Scientist: The target is a flavin reductase family protein from Sporomusa: MNKVKVPNRPFGPFPTILAGADVMGKPNYVTVGACGVVSLQPVLYISLKSTHYTTIGVKENGFFSVNIPSADMVQKTDYCGVVSGKTTDKSKLFTAFYDELGKAPMISECPMNMLCKVIQRHAYI

The starting binder is a nanobody, numbered sequentially along its chain: QVQLQESGGGLVQPGGSLRLSCAASGSTSSDYSMGWYRQTPGNQRELVATISSSGRTLYADSLKGRFTISRENAENTVYLQMNSLKPEDTAIYYCKYLERRRGEPRPIYWGQGTQVTVSS

Co-folded model of the target and the binder:
């Protein structure tokens, strides 16, 4: 078994996810490549730019969804990563569903959904 | 279509109490959540409390038992009892209604807002 040293940066196939939050009264979604487990309590993280439209909803509600797309969703998943909810209404791309308390929109078409409470936010540039 | 009628805001001294109410009418559902959000000038709206049609509740962590959300079963009305009010509670309080449905998008309904001012 041969081992090769790789560059000192995050690298490799990461699951791409769709993050969801209600913004301006409608479901909105953004594609996120930076998601991971922080602890098994459980705690996970996602990384959103402070200027992302979805971040408005995350701050307003204190919740977000993580939705794991299937392979046949690749075109819609890519689309959500390249257009902003500020300029494009993404609310009709997917069928939203909610928990009893209406915390964040989840995507019915995704095989896996996680509803997450914001417990900490860190600003990085 | 759902219409929301908010009431109960006003001017109150620090340490005082107010009770906000929000009545939902029109094409309401038996499976919904209603809640309160607040907004100060120059800031985003933030969640205060929410309650489901089955009576489950959620509160913003920062409010620490000073506020109580409740509902009246027969009238689709929710109340926010606000006790021990502080100047930082000064905001416009908005009612939100969300129908919980699978299979199609549903709009989120917002009230027009009611001003709560806490000052001496």

Where do they meet?

Colleague: The nanobody's framework lies against a target helix bearing Glu60 and Asn61. Its CDR2 meets the target loop around Glu100 and Leu101, while CDR3 reaches that loop and the target's Asp22 and Gly25. All structures and outcomes here are computed, so they are plausible predictions that await measurement.

Scientist: Take the starting design as the parent. What do Arg56Lys and Pro105Tyr do?

Colleague: Predicted affinity is higher, and this candidate becomes the parent. In CDR2, Lys56 rests against the target's Glu100 and Leu101, though without arginine's salt bridge in this model. In CDR3, Tyr105 only grazes the target's Ser91, as proline does. The contacts don't explain the gain.

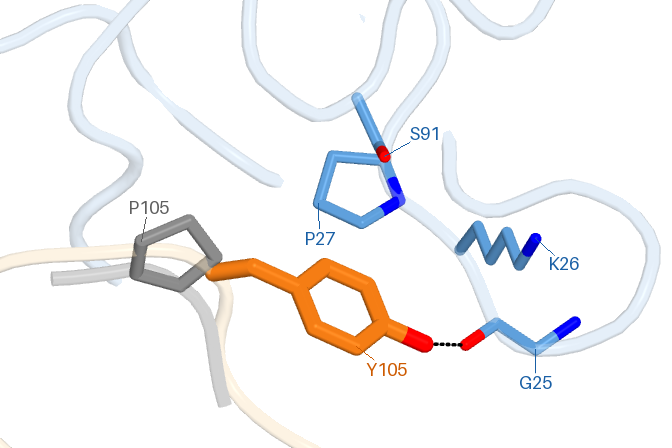
Pro105Tyr near the target's Lys26, Pro27 and Ser91, with the old side chain gray, the new one orange and target residues blue. Dashes in these pictures mark polar contacts in a single prediction; the text counts only contacts that most of the models share.

Scientist: What about Ser33Val and Arg106Pro?

Colleague: They raise predicted affinity, and both carry forward. Val33 in CDR1 keeps serine's contact with the target's Leu101, and a nonpolar side chain probably suits that leucine better. Pro106 barely reaches the target but may stiffen CDR3, where Arg102 and Pro107 now meet the target's Thr95 and Pro27, respectively. Either edit could be responsible.

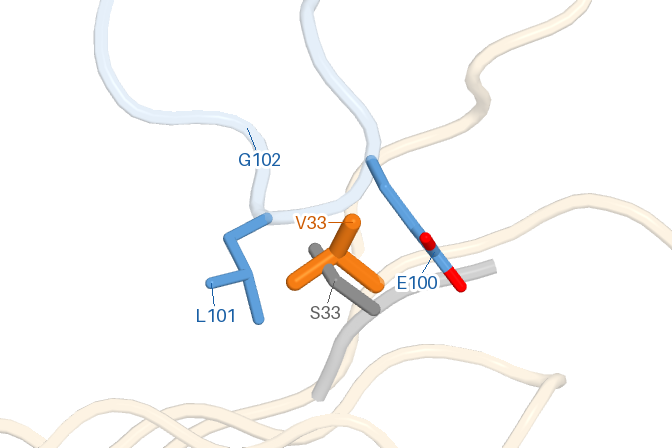
Ser33Val beside the target's Glu100, Leu101 and Gly102.

Scientist: And Thr57Asp with Leu98Ile?

Colleague: Predicted affinity is much lower, so the parent stays. The binder's Leu98, in CDR3, sits against the target's Tyr98 and Gly102; isoleucine, branching closer to the backbone, holds neither. The loop's contacts with target Thr95 also go. Position 57 hardly touches the target either way, though aspartate might be unwelcome near the acidic target loop.

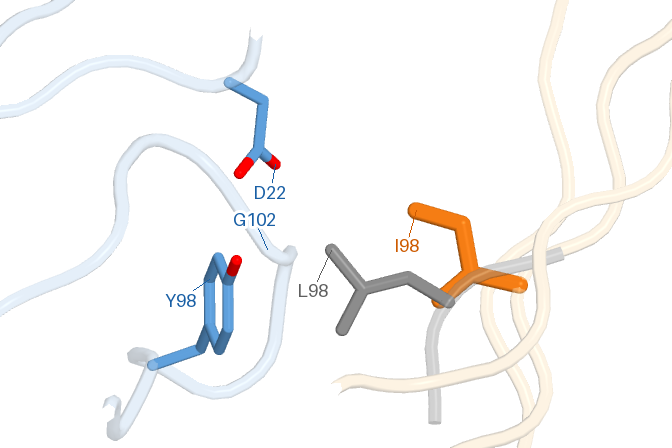
Leu98Ile with the target's Asp22, Tyr98 and Gly102.

Scientist: How do Ser52Thr and Glu99Asp fare?

Colleague: The candidate has lower predicted affinity and is set aside. Ser52 in CDR2 hydrogen-bonds to the target's Glu100. Threonine touches Glu100 and Leu101 but loses that bond, perhaps because its methyl group displaces the hydroxyl. Binder position 99 has no stable contact in either form, although an indirect effect is possible.

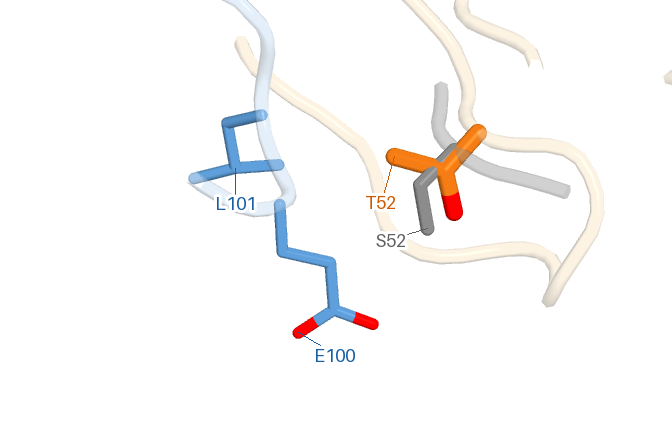
Ser52Thr next to the target's Glu100 and Leu101.

Scientist: Suppose the edits are Thr50Leu and Arg100His.

Colleague: Predicted affinity falls, and neither is kept. Leu50, like threonine, only brushes the target's Leu101. The binder's Arg100 hydrogen-bonds to the backbone of target Tyr98 and Asp99, while histidine bonds to that of Asp99 and Glu100. Binder Leu98 also loses the target's Tyr98. Arginine's reach and charge may fit this acidic stretch better.

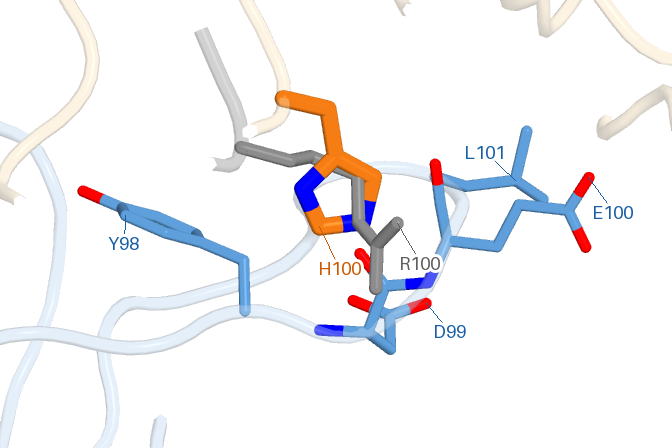
Arg100His along the target's Tyr98, Asp99, Glu100 and Leu101.

Scientist: What happens with Lys96Gly, Leu98Gly and Pro107Gly?

Colleague: Predicted affinity is far lower, and the model cannot place this candidate reliably. In the parent, Lys96 is peripheral, Leu98 meets the target's Tyr98 and Gly102, and Pro107 meets its Pro27. Glycines remove that packing and probably loosen CDR3. The parent stands.

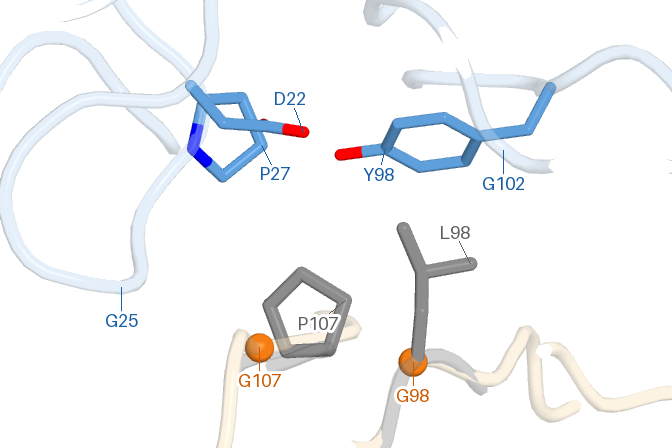
Leu98Gly and Pro107Gly, laid onto the parent's pose, near the target's Pro27, Tyr98 and Gly102.

Scientist: And Lys56Arg together with Leu58Ile?

Colleague: That pair is rejected, with much lower predicted affinity. Yet Arg56 forms a salt bridge to the target's Glu100, as Lys56 does in this parent, and Ile58 keeps leucine's contacts with target Phe63, Leu101 and Lys103. Farther away, CDR3 shifts and releases target Thr95. The local contacts leave so large a drop unexplained.

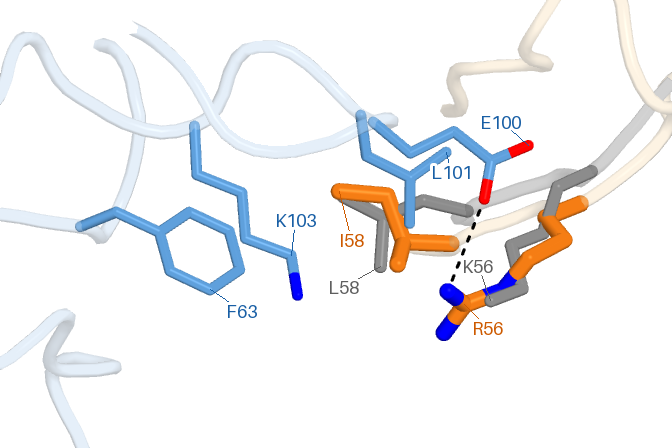
Leu58Ile and Lys56Arg against the target's Phe63, Glu100, Leu101 and Lys103.

Scientist: What comes of Glu99Leu, Arg101Lys and Arg102Lys in CDR3?

Colleague: Predicted affinity is higher, making this the new parent. Lys102 retains arginine's contact with the target's Thr95 and adds Phe97, while binder Gly103 gains a backbone-to-backbone hydrogen bond with target Ala96. Binder positions 99 and 101 make no lasting contact before or after. The loop seems better seated, but no single edit can take the credit.

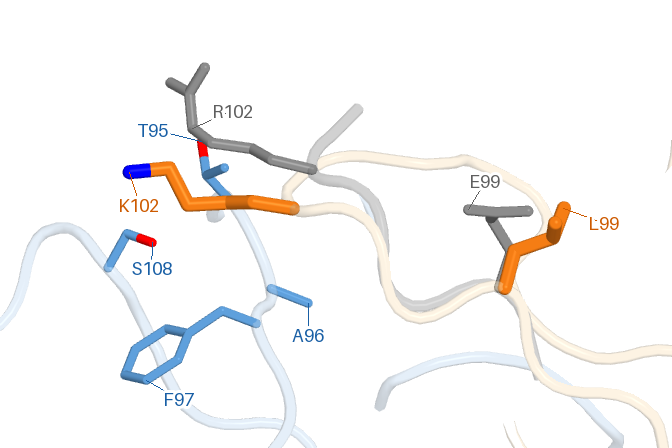
Arg102Lys and Glu99Leu with the target's Thr95, Ala96, Phe97 and Ser108.

Scientist: How about Ser52Arg and Thr57Arg?

Colleague: Predicted affinity drops sharply, with no trustworthy pose, so both are discarded. In the parent, Ser52 bonds to the target's Glu100 and Thr57 skims its Leu101. Positive charge might seem suitable near a glutamate, but arginine may simply be too large for the serine's place.

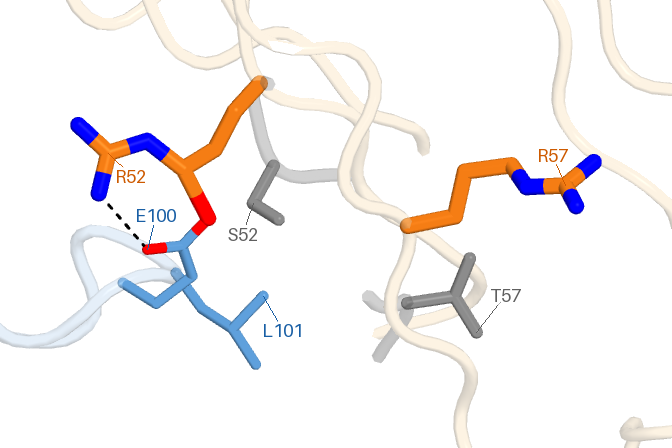
Ser52Arg and Thr57Arg by the target's Glu100 and Leu101.

Scientist: What do Ser54Gly, Gly103Ser and Tyr105Trp give?

Colleague: Lower predicted affinity, leaving the parent in place. Gly54 lacks the hydroxyl that bonds to the target's Glu100, and Ser103 loses the backbone bond to target Ala96. In this parent, Tyr105 lies against the target's Lys26 and Lys92 and hydrogen-bonds to Asp89 and Ser91. Tryptophan touches Pro27, Ser91 and Lys92 but makes neither bond. Any of these losses could matter.

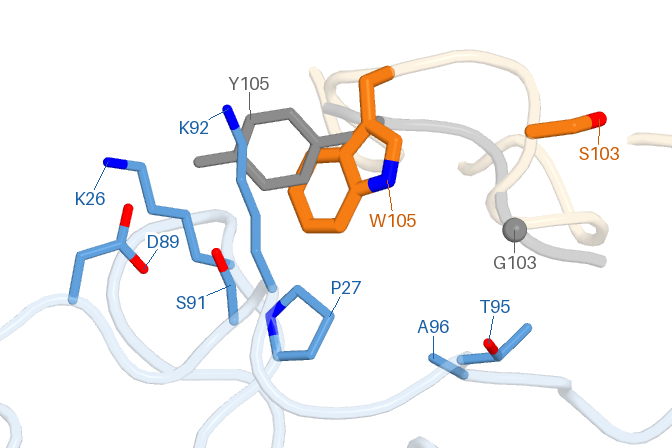
Tyr105Trp and Gly103Ser among the target's Lys26, Asp89, Ser91, Lys92 and Ala96.

Scientist: And Val33Ile with Ser52Ala?

Colleague: Here predicted affinity is lower, and the parent is retained. Ile33 keeps the target's Leu101 and also reaches Glu100. Ala52 still touches that glutamate but cannot hydrogen-bond to it, and binder Gly103 loses its bond to target Ala96. As with threonine, losing the bond at 52 is a plausible cause, though it isn't isolated.

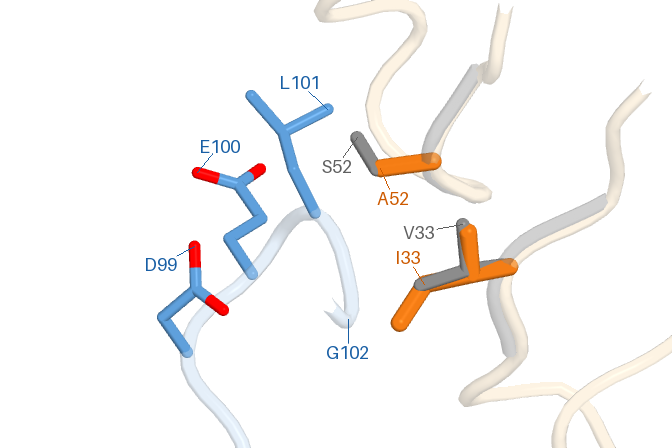
Val33Ile and Ser52Ala facing the target's Glu100 and Leu101.

Scientist: What is the effect of Leu58Thr and Ile108Asp?

Colleague: Predicted affinity is far lower and the binding pose is uncertain, so neither carries forward. Threonine offers less nonpolar surface than Leu58 to the target's Phe63 and Leu101. Ile108 rests on the target's Asp22 and Gly25, where an aspartate would probably face a like charge.

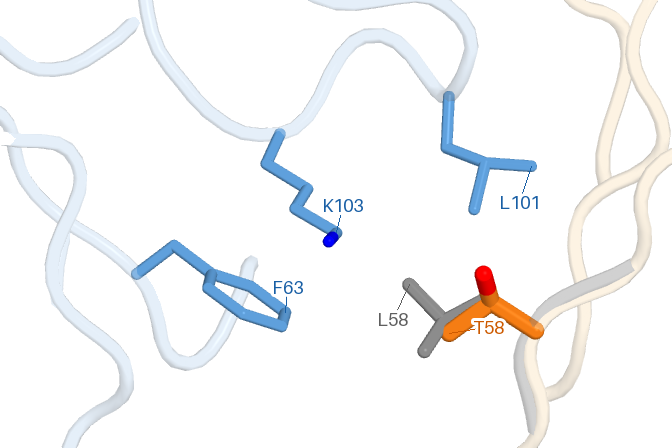
Leu58Thr, laid onto the parent's pose, near the target's Phe63, Leu101 and Lys103.

Scientist: Consider Lys56Met and Gly103Trp.

Colleague: This candidate is dropped for much lower predicted affinity. Methionine touches the target's Glu100 and Leu101 but has no charge for lysine's salt bridge. Trp103 loses the bond to target Ala96 and finds no stable contact instead. Since serine loses it too, the loop may need glycine's flexibility there. Binder Arg45 also loses its salt bridge to target Glu60.

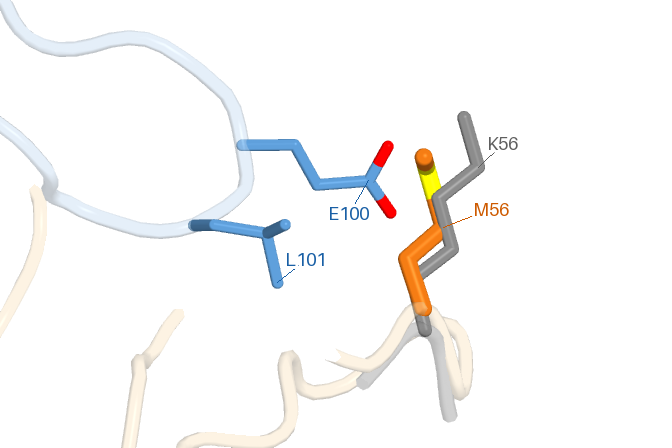
Lys56Met beside the target's Glu100 and Leu101.

Scientist: What about Leu98Ile paired with Pro107Ser?

Colleague: Again predicted affinity is much lower, and the parent holds. Ile98 leaves the target's Tyr98 and only grazes Leu101 and Gly102, while Ser107 gives up proline's contact with target Pro27. Binder Pro106 and Tyr105 take over those two partners, but Lys102 loses target Thr95, suggesting a less favorable loop arrangement.

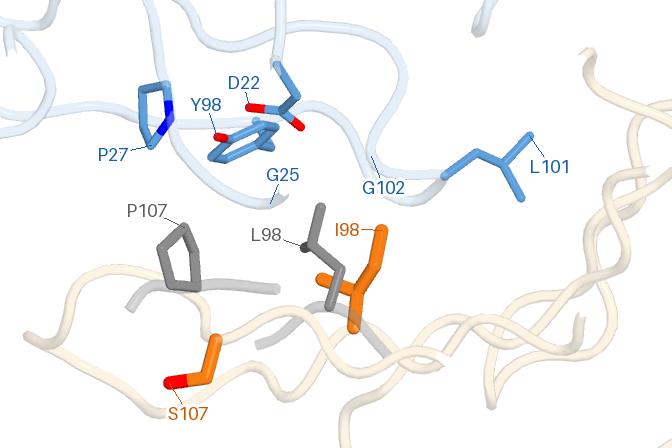
Leu98Ile and Pro107Ser near the target's Pro27, Tyr98, Leu101 and Gly102.

Scientist: And Lys56Arg with Leu98Tyr?

Colleague: Predicted affinity falls steeply, so these aren't kept. Arg56 preserves the salt bridge to target Glu100, and the new tyrosine touches the target's Tyr98 and Gly102. However, binder Leu58, Arg100 and Lys102 lose the target's Leu101, Asp99 and Thr95, respectively. The larger ring may displace its neighbors, but both candidates restoring Arg56 fare poorly, so the cause is unresolved.

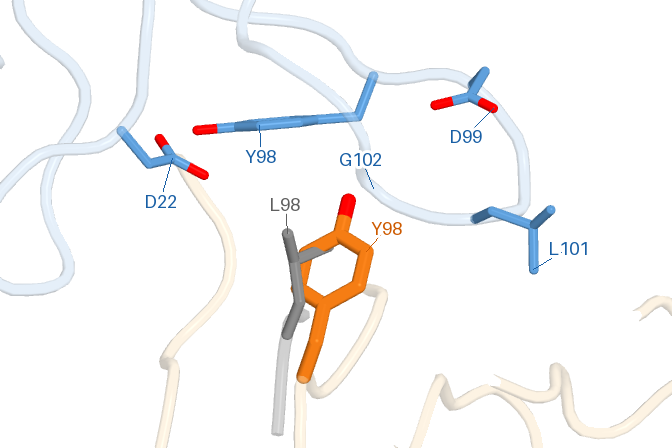
Leu98Tyr with the target's Asp22, Tyr98, Leu101 and Gly102.

Scientist: Which design is best overall?

Colleague: The current parent, which has a confidently modelled interface and much higher predicted affinity than the start. It carries Ser33Val, Arg56Lys, Glu99Leu, Arg101Lys, Arg102Lys, Pro105Tyr and Arg106Pro.

Its sequence is: QVQLQESGGGLVQPGGSLRLSCAASGSTSSDYVMGWYRQTPGNQRELVATISSSGKTLYADSLKGRFTISRENAENTVYLQMNSLKPEDTAIYYCKYLLRKKGEYPPIYWGQGTQVTVSS

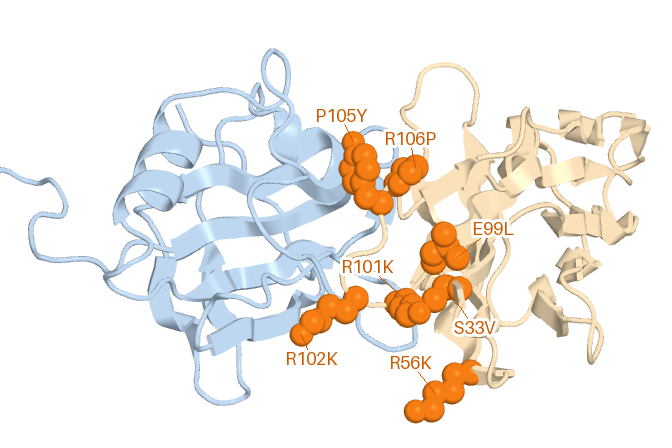
The whole final complex, with the target pale blue, the binder pale orange and side chains that differ from the start as orange spheres.

Scientist: So what does this target want from a binder?

Colleague: The predictions favor surrounding the target's Glu100 with small hydroxyls at binder positions 52 and 54 and a lysine at 56, and covering its Leu101 with nonpolar Val33 and Leu58. In CDR3, they favor Leu98 and Arg100 against the target's Tyr98 to Glu100, Lys102 and Gly103 along its Thr95 to Phe97, and Tyr105 bonding to its Asp89 and Ser91. Binder Pro107 and Ile108 supply nonpolar packing around target Pro27 and Gly25.

The framework contacts are never edited: binder Tyr37, Gln44, Arg45 and Leu47 hold the target helix, and Asp61 pairs with target Lys117.

Because the edits come in groups, individual preferences remain inferences. The predictions argue against removing those hydrogen bonds, adding bulk at binder positions 52 or 103, putting an acid at 108, or replacing the leucines at 58 and 98, even with isoleucine.